The starting design is a 91-residue minibinder modelled against an N-acetylmuramoyl-L-alanine amidase from Enterobacterales.

Target sequence: MSRLINLLIVHCAATANGKALGNAKENAAQVIDRWHKERGFHRASPGNSNGLTSIGYHCVIDTDGTLLTGRDESEVGAHVAGHNATSIGVCMVGTDSFTPAQWATLKSTILRLRDKYRNAEICGHNQFSNKICPGFHVPDWVDGEFAPLPGHIVDPL

Starting binder sequence: MADERYDGYGDDDPDYRRAMEIARELSRALDRARGDAAAQQRIAADMYRRRGVELAIFTDVLYTVAQEQPEFEARLAAVLRELERAERRRR

Modelled complex:
């Protein structure tokens, strides 16, 4: 079933800026999957074969710019209560500053999703809650034509 | 030092947990009405009214159940239209 998508929501992982979340044993999506499993999230009917059981985001972007799959786009996410049904969640590893590679991947990912879901608004998690996630003002990023935001750029560690 | 187990999603747990609890209850109720589309629609609308959650939260519930129950998935659009009309009339 194709879901109506009216929101593309940007998140951060709330981890150290510039420090990769993935490692030799697990990529970043596998790490977040484990966190979300412990939180009680579960994918009822996985629409892809990436082996993840719990992750609530649809995409994860680690500090080297690697784009990793989470839930299939056909699946309801688990990333903003009250907005999961009609949204796609994209998570950037870090807190509030991201590497040039991450900014480039975020731009290309969001533009691809916007082309696919033409009526979707591009928002940050902090527009729906009092959390700082994703650590920057997404409307400013959109207004700046998806250029990396000054003050939110970090070199990879 | 940030807790690596705590990601940026972490503060929505009470609303998400409530939505999933309602989804389990709805799923059980709809299962008892298999083959009766009108009953399933009434069940969903009645549950929305009784549980008193915001439409946005209940929309998460409806889509979650629809992913697991193809019979109800076929009713999803009609149920959503009914609930949206009911919300407009209350305002």
């Amino acid at each position: 079933m194709s879901r109506l998508i009216n929101l593309l929501i940007v998140h951060c992982a709330a981890t150290a800026n510039g420090k990769a979340l993935g490692n030799a044993k697990e990529n970043a999506a596998q790490v977040i999957d484990r966190w979300h499993k412990e939180r009680g999230f579960h994918r009822a009917s996985p629409g892809n074969s990436n082996g993840l059981t719990s992750i609530g985001y649809h995409c994860v972007i680690d500090t080297d710019g690697t784009l990793l799959t989470g839930r299939d786009e056909s699946e309801v996410g688990a990333h903003v209560a009250g907005h999961n049904a009609t949204s796609i969640g994209v998570c950037m590893v870090g807190t509030d500053s991201f590497t040039p590679a991450q900014w480039a991947t975020l731009k290309s990912t969001i533009l691809r999703l916007r082309d696919k879901y033409r009526n979707a608004e591009i928002c940050g998690h902090n527009q729906f809650s009092n959390k700082i996630c994703p650590g920057f003002h997404v409307p400013d990023w959109v207004d700046g034509e998806f250029a990396p935001l000054p003050g939110h750029i970090v070199d990879p560690l | 030092m940030a807790d690596e187990r705590y990601d940026g999603y972490g503060d929505d747990d009470p609303d998400y947990r409530r939505a999933m609890e309602i989804a389990r209850e709805l799923s059980r109720a709809l299962d008892r009405a298999r083959g009766d589309a009108a009953a399933q629609q009434r069940i969903a609308a009645d549950m929305y009214r009784r549980r008193g959650v915001e439409l946005a939260i209940f929309t998460d519930v409806l889509y979650t159940v629809a992913q697991e129950q193809p019979e109800f998935e076929a009713r999803l659009a009609a149920v959503l239209r009914e609930l949206e009309r009911a919300e407009r009339r209350r305002r």

The binder's N-terminal loop lies against the target, with Asp7 hydrogen-bonded to target His36 and forming a salt bridge with target Arg39. Binder Tyr9 and Tyr16 both meet target Phe41 and Ala78. Helix 3 of the binder runs along the target loops between Glu75 and Ala85, and helix 4 reaches target Met1.

All structures are computed, and calculation rather than measurement decides whether a mutation strengthens, weakens or maintains binding. Each design mutates the incumbent, the best binder so far, and its mutations are carried forward only if it ranks higher.

## Design 1

Asp15Glu, in helix 1, makes the modelled interaction much weaker. The aspartate only grazes target Ala81, and the glutamate has no lasting contact, while binder Arg5 gains one with target Ala14. These small differences do not explain so large a loss.

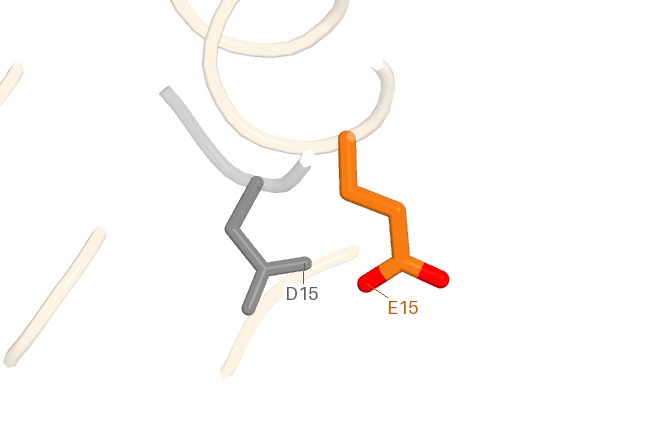
Asp15Glu, with the old side chain gray, the new one orange, and no target residue (otherwise blue) near enough to draw. Throughout, dashed lines are the polar contacts of just the one model drawn; only those that persist from model to model count as bonds in the text.

## Design 2

Tyr16Ala, in helix 1, is strongly disfavored by the calculation. The tyrosine rests against target Phe41 and Ala78, whereas alanine just brushes Ala81. Binder Met20 now meets Phe41, and binder Tyr9 and Asp60 add contacts, but these apparently cannot replace an aromatic ring covering a nonpolar patch.

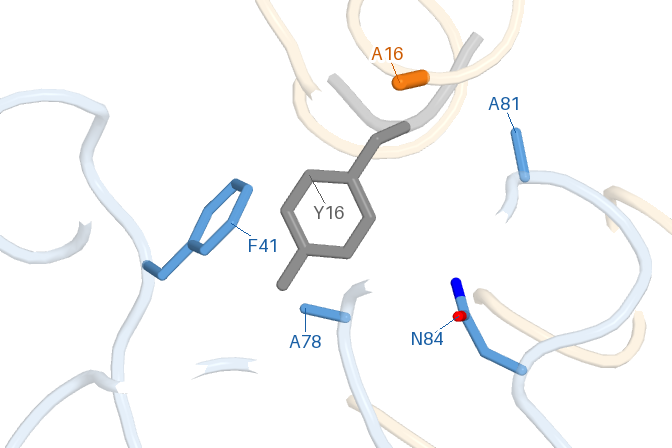
Tyr16Ala with target Phe41, Ala78, Ala81 and Asn84.

## Design 3

The loop mutations Asp7Met and Gly8Val, together with Glu68Leu in helix 3, lower predicted affinity. Methionine gives up the aspartate's bonds to target His36 and Arg39, and its backbone bonds to Lys131 instead. Valine meets target Tyr57 but lacks the glycine's backbone bond to Cys12. Position 68 stays against target Ala44. The loop appears to shift, with binder Arg5 reaching target Ile132, and the lost polar anchors may outweigh the new contacts.

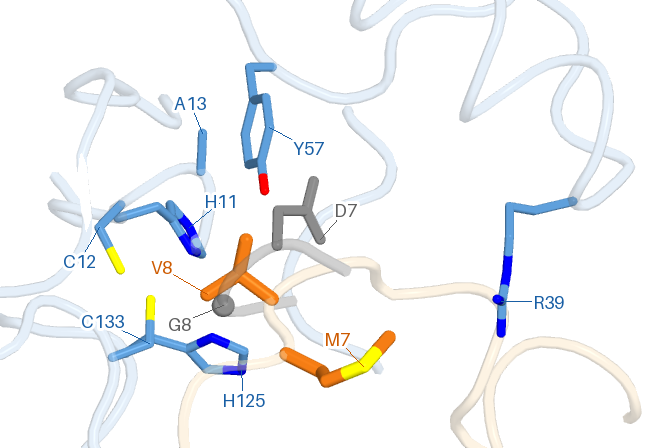
Asp7Met and Gly8Val with target Cys12, Arg39, Tyr57 and His125.

## Design 4

Gln67Glu, in helix 3, is expected to hurt binding. The hydrogen bond to the backbone of target Val76 survives, but packing against that residue goes, and a negative charge now sits beside target Glu75. Repulsion is the likely cost of replacing the neutral amide. Binder Asp7 also loses target Ala13 and its hydrogen bond to His36.

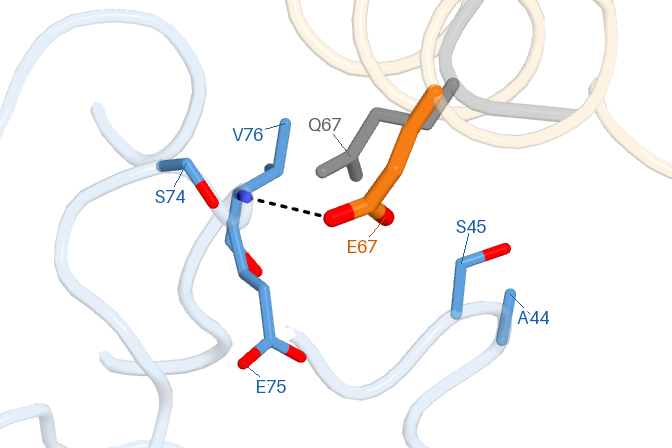
Gln67Glu with target Ser74, Glu75 and Val76.

## Design 5

Combining Asp7Phe and Gly10Glu in the loop with Leu55Pro in helix 3 gives a design that ranks far lower and cannot be placed reliably. Phenylalanine cannot form the aspartate's salt bridge with target Arg39, a residue that Gly10 only skims. Leu55 has no regular target contact, but proline could disrupt its helix. Any of the three may be responsible.

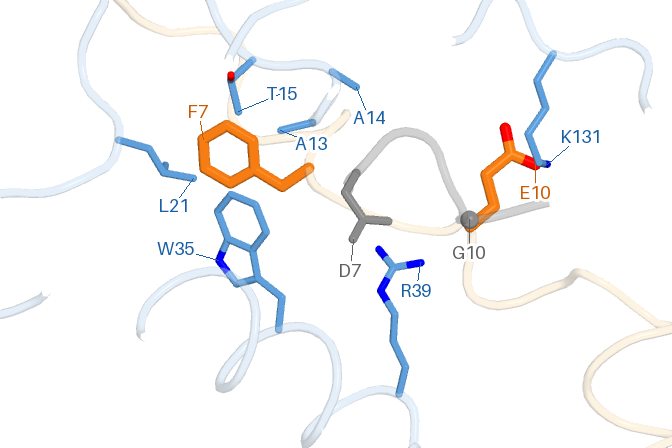
Asp7Phe and Gly10Glu with target Ala13, Trp35, Arg39 and Lys131.

## Design 6

With Asp13Ala, in the loop, predicted affinity is much lower. The binder's position becomes uncertain, although Asp13 has no persistent target contact in the incumbent. The interface offers no explanation, but an aspartate just ahead of a helix may help organize the binder's own backbone.

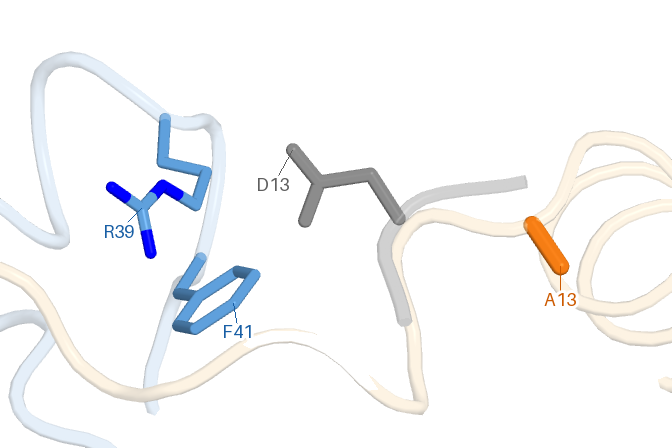
Asp13Ala overlaid on the earlier pose, with target Arg39 and Phe41.

## Design 7

Asp7Glu in the loop, Tyr16Arg in helix 1 and Glu68Arg in helix 3 are together heavily disfavored by the calculation. No dependable binding mode emerges. Glutamate keeps the charge that pairs with target Arg39 but lengthens its reach, while the arginines replace residues lying against target Phe41, Ala78 and Ala44. Losing the Tyr16 ring is a plausible cause, given Design 2, though it is not isolated here.

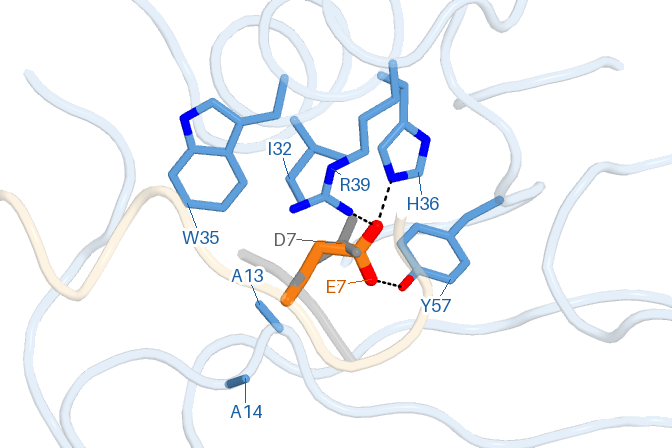
Asp7Glu with target Ala13, Trp35, His36 and Arg39.

## Design 8

The modelled interaction gets far weaker with Glu4Gln and Asp12Ile in the loop and Asp60Glu in helix 3, and the docking is unresolved. Neither loop residue has a steady partner in the incumbent. Asp60, however, hydrogen-bonds to the backbone of target Gly82, Asn84 and Ala85. An extra methylene could push the carboxylate out of register, although the loop mutations may also contribute.

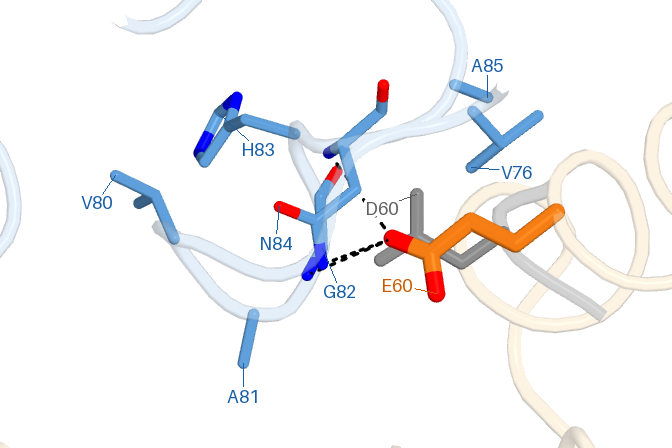
Asp60Glu with target Gly82, His83, Asn84 and Ala85.

## Design 9

Ala56Asn, in helix 3, raises predicted affinity, and this design becomes the incumbent. Alanine simply lies against target Gly82. Asparagine keeps that contact and adds a hydrogen bond to the glycine's backbone, while binder Tyr63 gains target Thr86. Glycine leaves its backbone accessible, which probably makes a short amide a good partner.

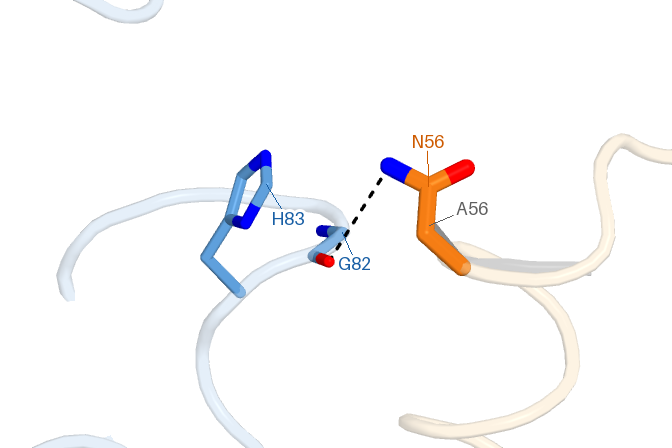
Ala56Asn with target Gly82 and His83.

## Design 10

Ile57Ala, also in helix 3, ranks far below the new incumbent. Isoleucine covers target Ala81 and Gly82, and with alanine the calculation finds no convincing placement. Because those target residues are so small, the binder probably has to supply the nonpolar bulk that closes the gap.

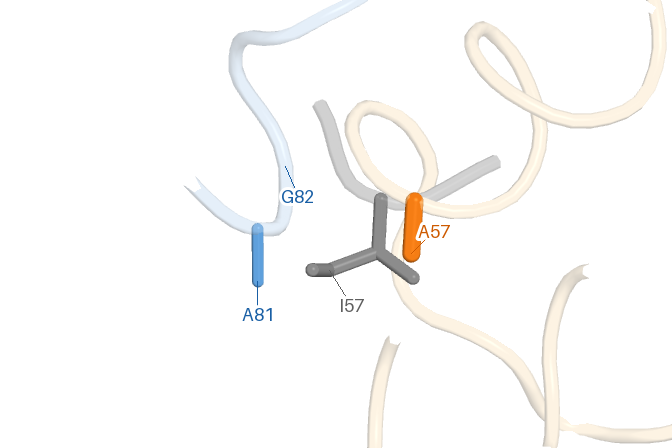
Ile57Ala with target Ala81 and Gly82.

## Design 11

Glu4Leu and Gly10Ala in the loop, with Tyr16Trp in helix 1, are expected to hurt binding substantially. Leu4 makes only a glancing contact with target Lys131, and Ala10 trades a faint contact with Arg39 for equally faint ones with Phe41 and His79. Tryptophan retains target Phe41 but misses Ala78, so a larger ring may fit this patch less well. Binder Arg5 gains a backbone bond to target Cys133, while binder Tyr63 loses target Thr86.

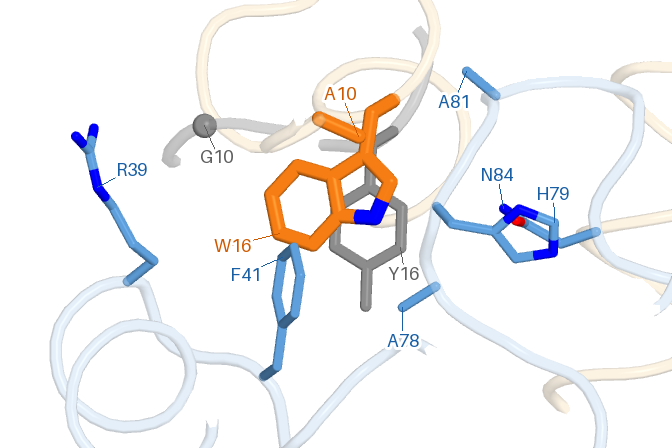
Tyr16Trp and Gly10Ala with target Arg39, Phe41, Ala78 and His79.

## Design 12

Met1Ile, at the binder's N-terminus, sharply reduces predicted affinity. The methionine hardly reaches target Thr15, yet the isoleucine variant has no trustworthy pose. So marginal a contact does not account for the result.

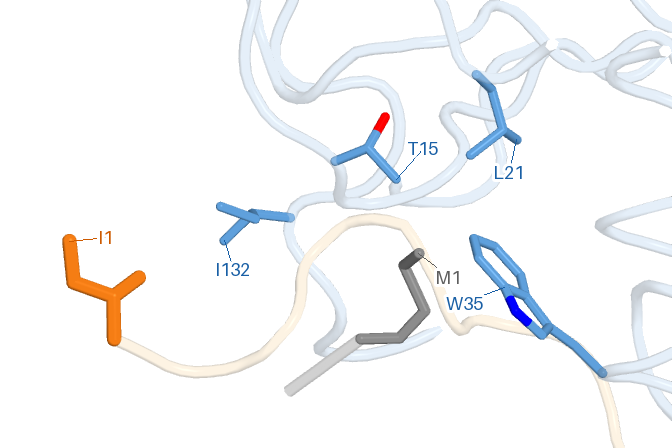
Met1Ile overlaid on the earlier pose, with target Thr15, Leu21, Trp35 and Ile132.

## Design 13

The loop mutations Met1Ala, Tyr9His and Gly10Asp together rank much lower and leave the complex poorly defined. In the incumbent, Tyr9 lies against target Phe41, Ala78, His79 and Val80 and hydrogen-bonds to the backbone of Ala81. Met1 and Gly10 have only marginal contacts. Tyr9 has the most contacts to lose, but Design 12 shows that position 1 is sensitive too, so the cause remains open.

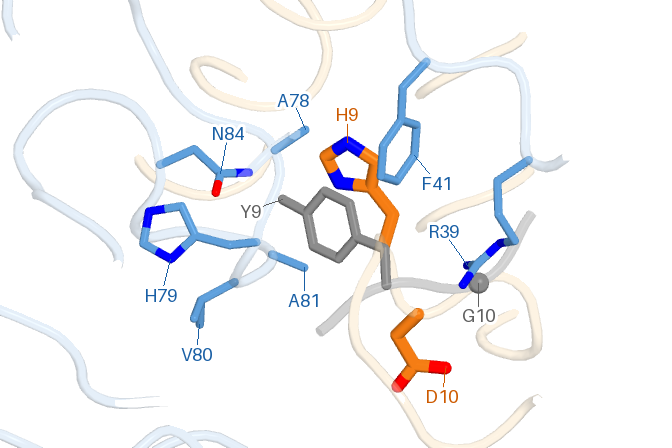
Tyr9His and Gly10Asp with target Arg39, Phe41, His79 and Ala81.

## Design 14

The calculation disfavors Asp7Arg in the loop combined with Glu68Leu in helix 3 and Glu73Asp in helix 4. In this incumbent, Asp7 hydrogen-bonds to target His36 and touches Tyr57, whereas arginine only grazes Ala14. Leu68 keeps target Ala44, but the shorter Asp73 nearly loses target Met1. Binder Tyr9 also leaves target Phe41 and Ala78 for Lys131, suggesting that the charge reversal may displace the loop.

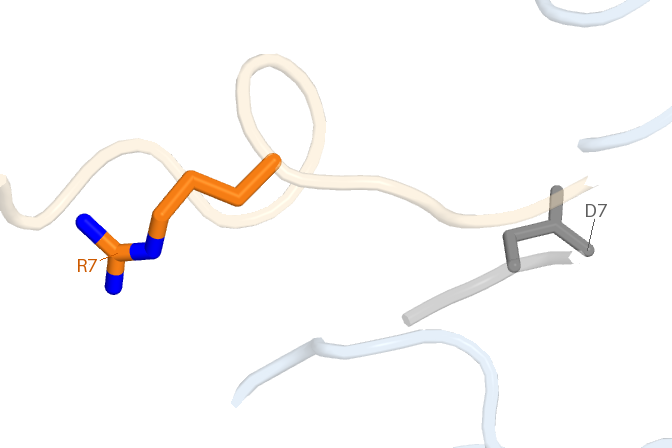
Asp7Arg, with no target residue close enough to be drawn.

## Design 15

With Tyr9His in the loop, Glu68Asn in helix 3 and Glu73His in helix 4, the modelled interaction gets stronger, and all three pass into a new incumbent. His9 leaves the tyrosine's site around target Phe41 and settles against Trp35. Asn68 exchanges contact with target Ala44 for a hydrogen bond to Ser45, and His73 stays against target Met1.

Binder Glu4 and Gly10 gain backbone hydrogen bonds to target Lys131 and Arg39, respectively, and binder Asp11 forms a salt bridge with Lys131. Binder Gln67 loses contact with target Glu75. The rearranged loop may explain the gain, but no single mutation can be credited, and Tyr9His also appears in the much lower-ranked Design 13.

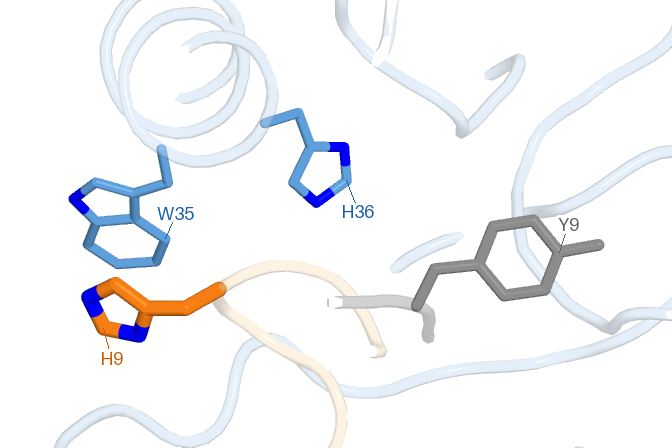
Tyr9His with target Trp35 and His36.

## Design 16

Predicted affinity falls steeply with Gly10Pro and Asp13Asn in the loop and Asp15Tyr in helix 1. The binder no longer docks in a credible way. In the incumbent, the Gly10 backbone bonds to target Arg39, Asp13 rests on Ala81, and Asp15 just skims it. Proline restricts the backbone and removes its NH, which could distort the loop, but both aspartate positions have also proved sensitive individually.

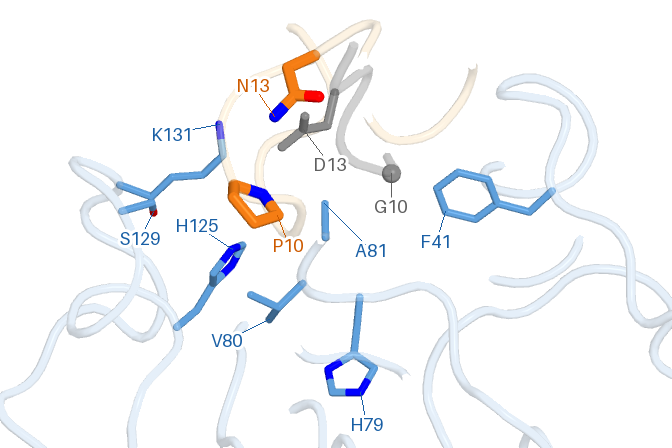
Gly10Pro and Asp13Asn overlaid on the earlier pose, with target Phe41, His79, Ala81 and Lys131.

## Design 17

Asp11His and Asp12Glu in the loop, plus Asn68Leu in helix 3, rank well below the incumbent, by a large margin. The aspartates' salt bridges to target Lys131 and Arg39 give way to glancing contacts. Leucine meets target Ala44 but cannot keep the hydrogen bond to Ser45. Binder Asp13 takes over the pairing with Arg39, yet binder Glu4 and Arg5 lose their backbone bonds to target Lys131 and Ile132. The combined loss of polar anchors probably explains the drop.

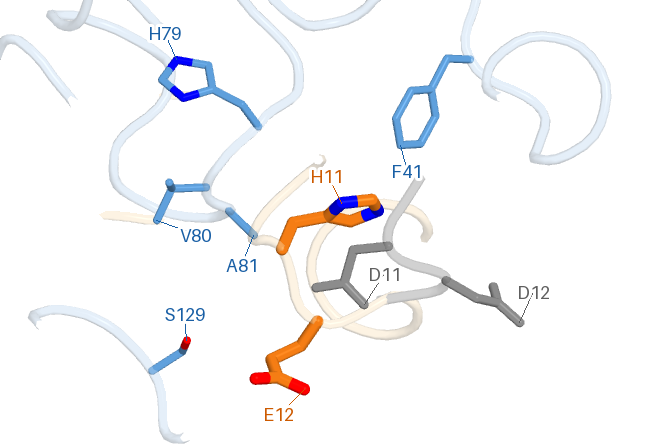
Asp11His and Asp12Glu with target Phe41, His79, Ala81 and Ser129.

## Design 18

Arg5Tyr, in the loop, is expected to hurt binding severely, and it leaves the binder's placement in doubt. Arg5 lies against target Ile132 and forms backbone-to-backbone hydrogen bonds with Ile132 and Cys133. Tyrosine could in principle make the same bonds, so its rigid ring may instead interfere with how the loop seats.

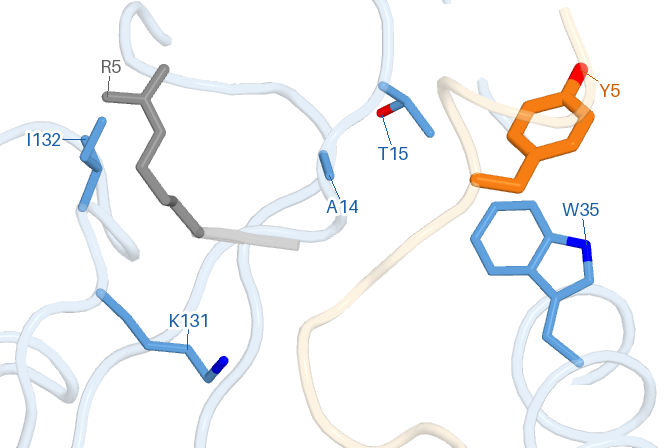
Arg5Tyr overlaid on the earlier pose, with target Ala14, Trp35, Lys131 and Ile132.

## What the predictions favor

The best binder overall is Design 15, which carries Tyr9His, Ala56Asn, Glu68Asn and Glu73His. It ranks far above the starting design, and its interface is predicted with confidence.

Final binder sequence: MADERYDGHGDDDPDYRRAMEIARELSRALDRARGDAAAQQRIAADMYRRRGVELNIFTDVLYTVAQNQPEFHARLAAVLRELERAERRRR

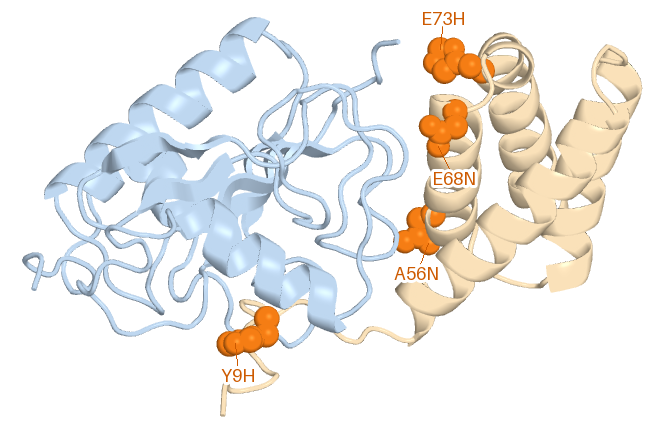
The final complex, with the target pale blue, the binder pale orange and the side chains that differ from the start as orange spheres.

Along binder helix 3, the predictions favor short polar side chains that bond to the target's backbone, with nonpolar bulk beside them. Asn56 and Asp60 engage the target loop from Gly82 to Ala85, and Ile57 covers Ala81 and Gly82. Position 67 is better as a neutral amide than as an acid next to target Glu75. In helix 1, Tyr16 supplies an aromatic ring for target Phe41 and Ala78. Single mutations support the choices at positions 16, 56, 57 and 67.

In the binder's loop, the favored arrangement has Glu4 and Arg5 bonding through their backbone to target Lys131, Ile132 and Cys133, with Tyr6 nestled among target Cys12, Ala14, Thr95 and Ile132. Binder Asp7, Asp11 and Asp12 offer carboxylates to target His125, Lys131 and Arg39, respectively. The evidence for these acids, for glycine at position 10, and for His9, Asn68 and His73 comes only from combined mutations.

The calculations argue against trimming binder Tyr16 or Ile57 to alanine, adding negative charge beside target Glu75, or putting tyrosine at position 5. They also discourage treating binder Met1, Asp13 and Asp15 as free positions, since a single mutation at each greatly lowers predicted affinity despite little or no contact with the target.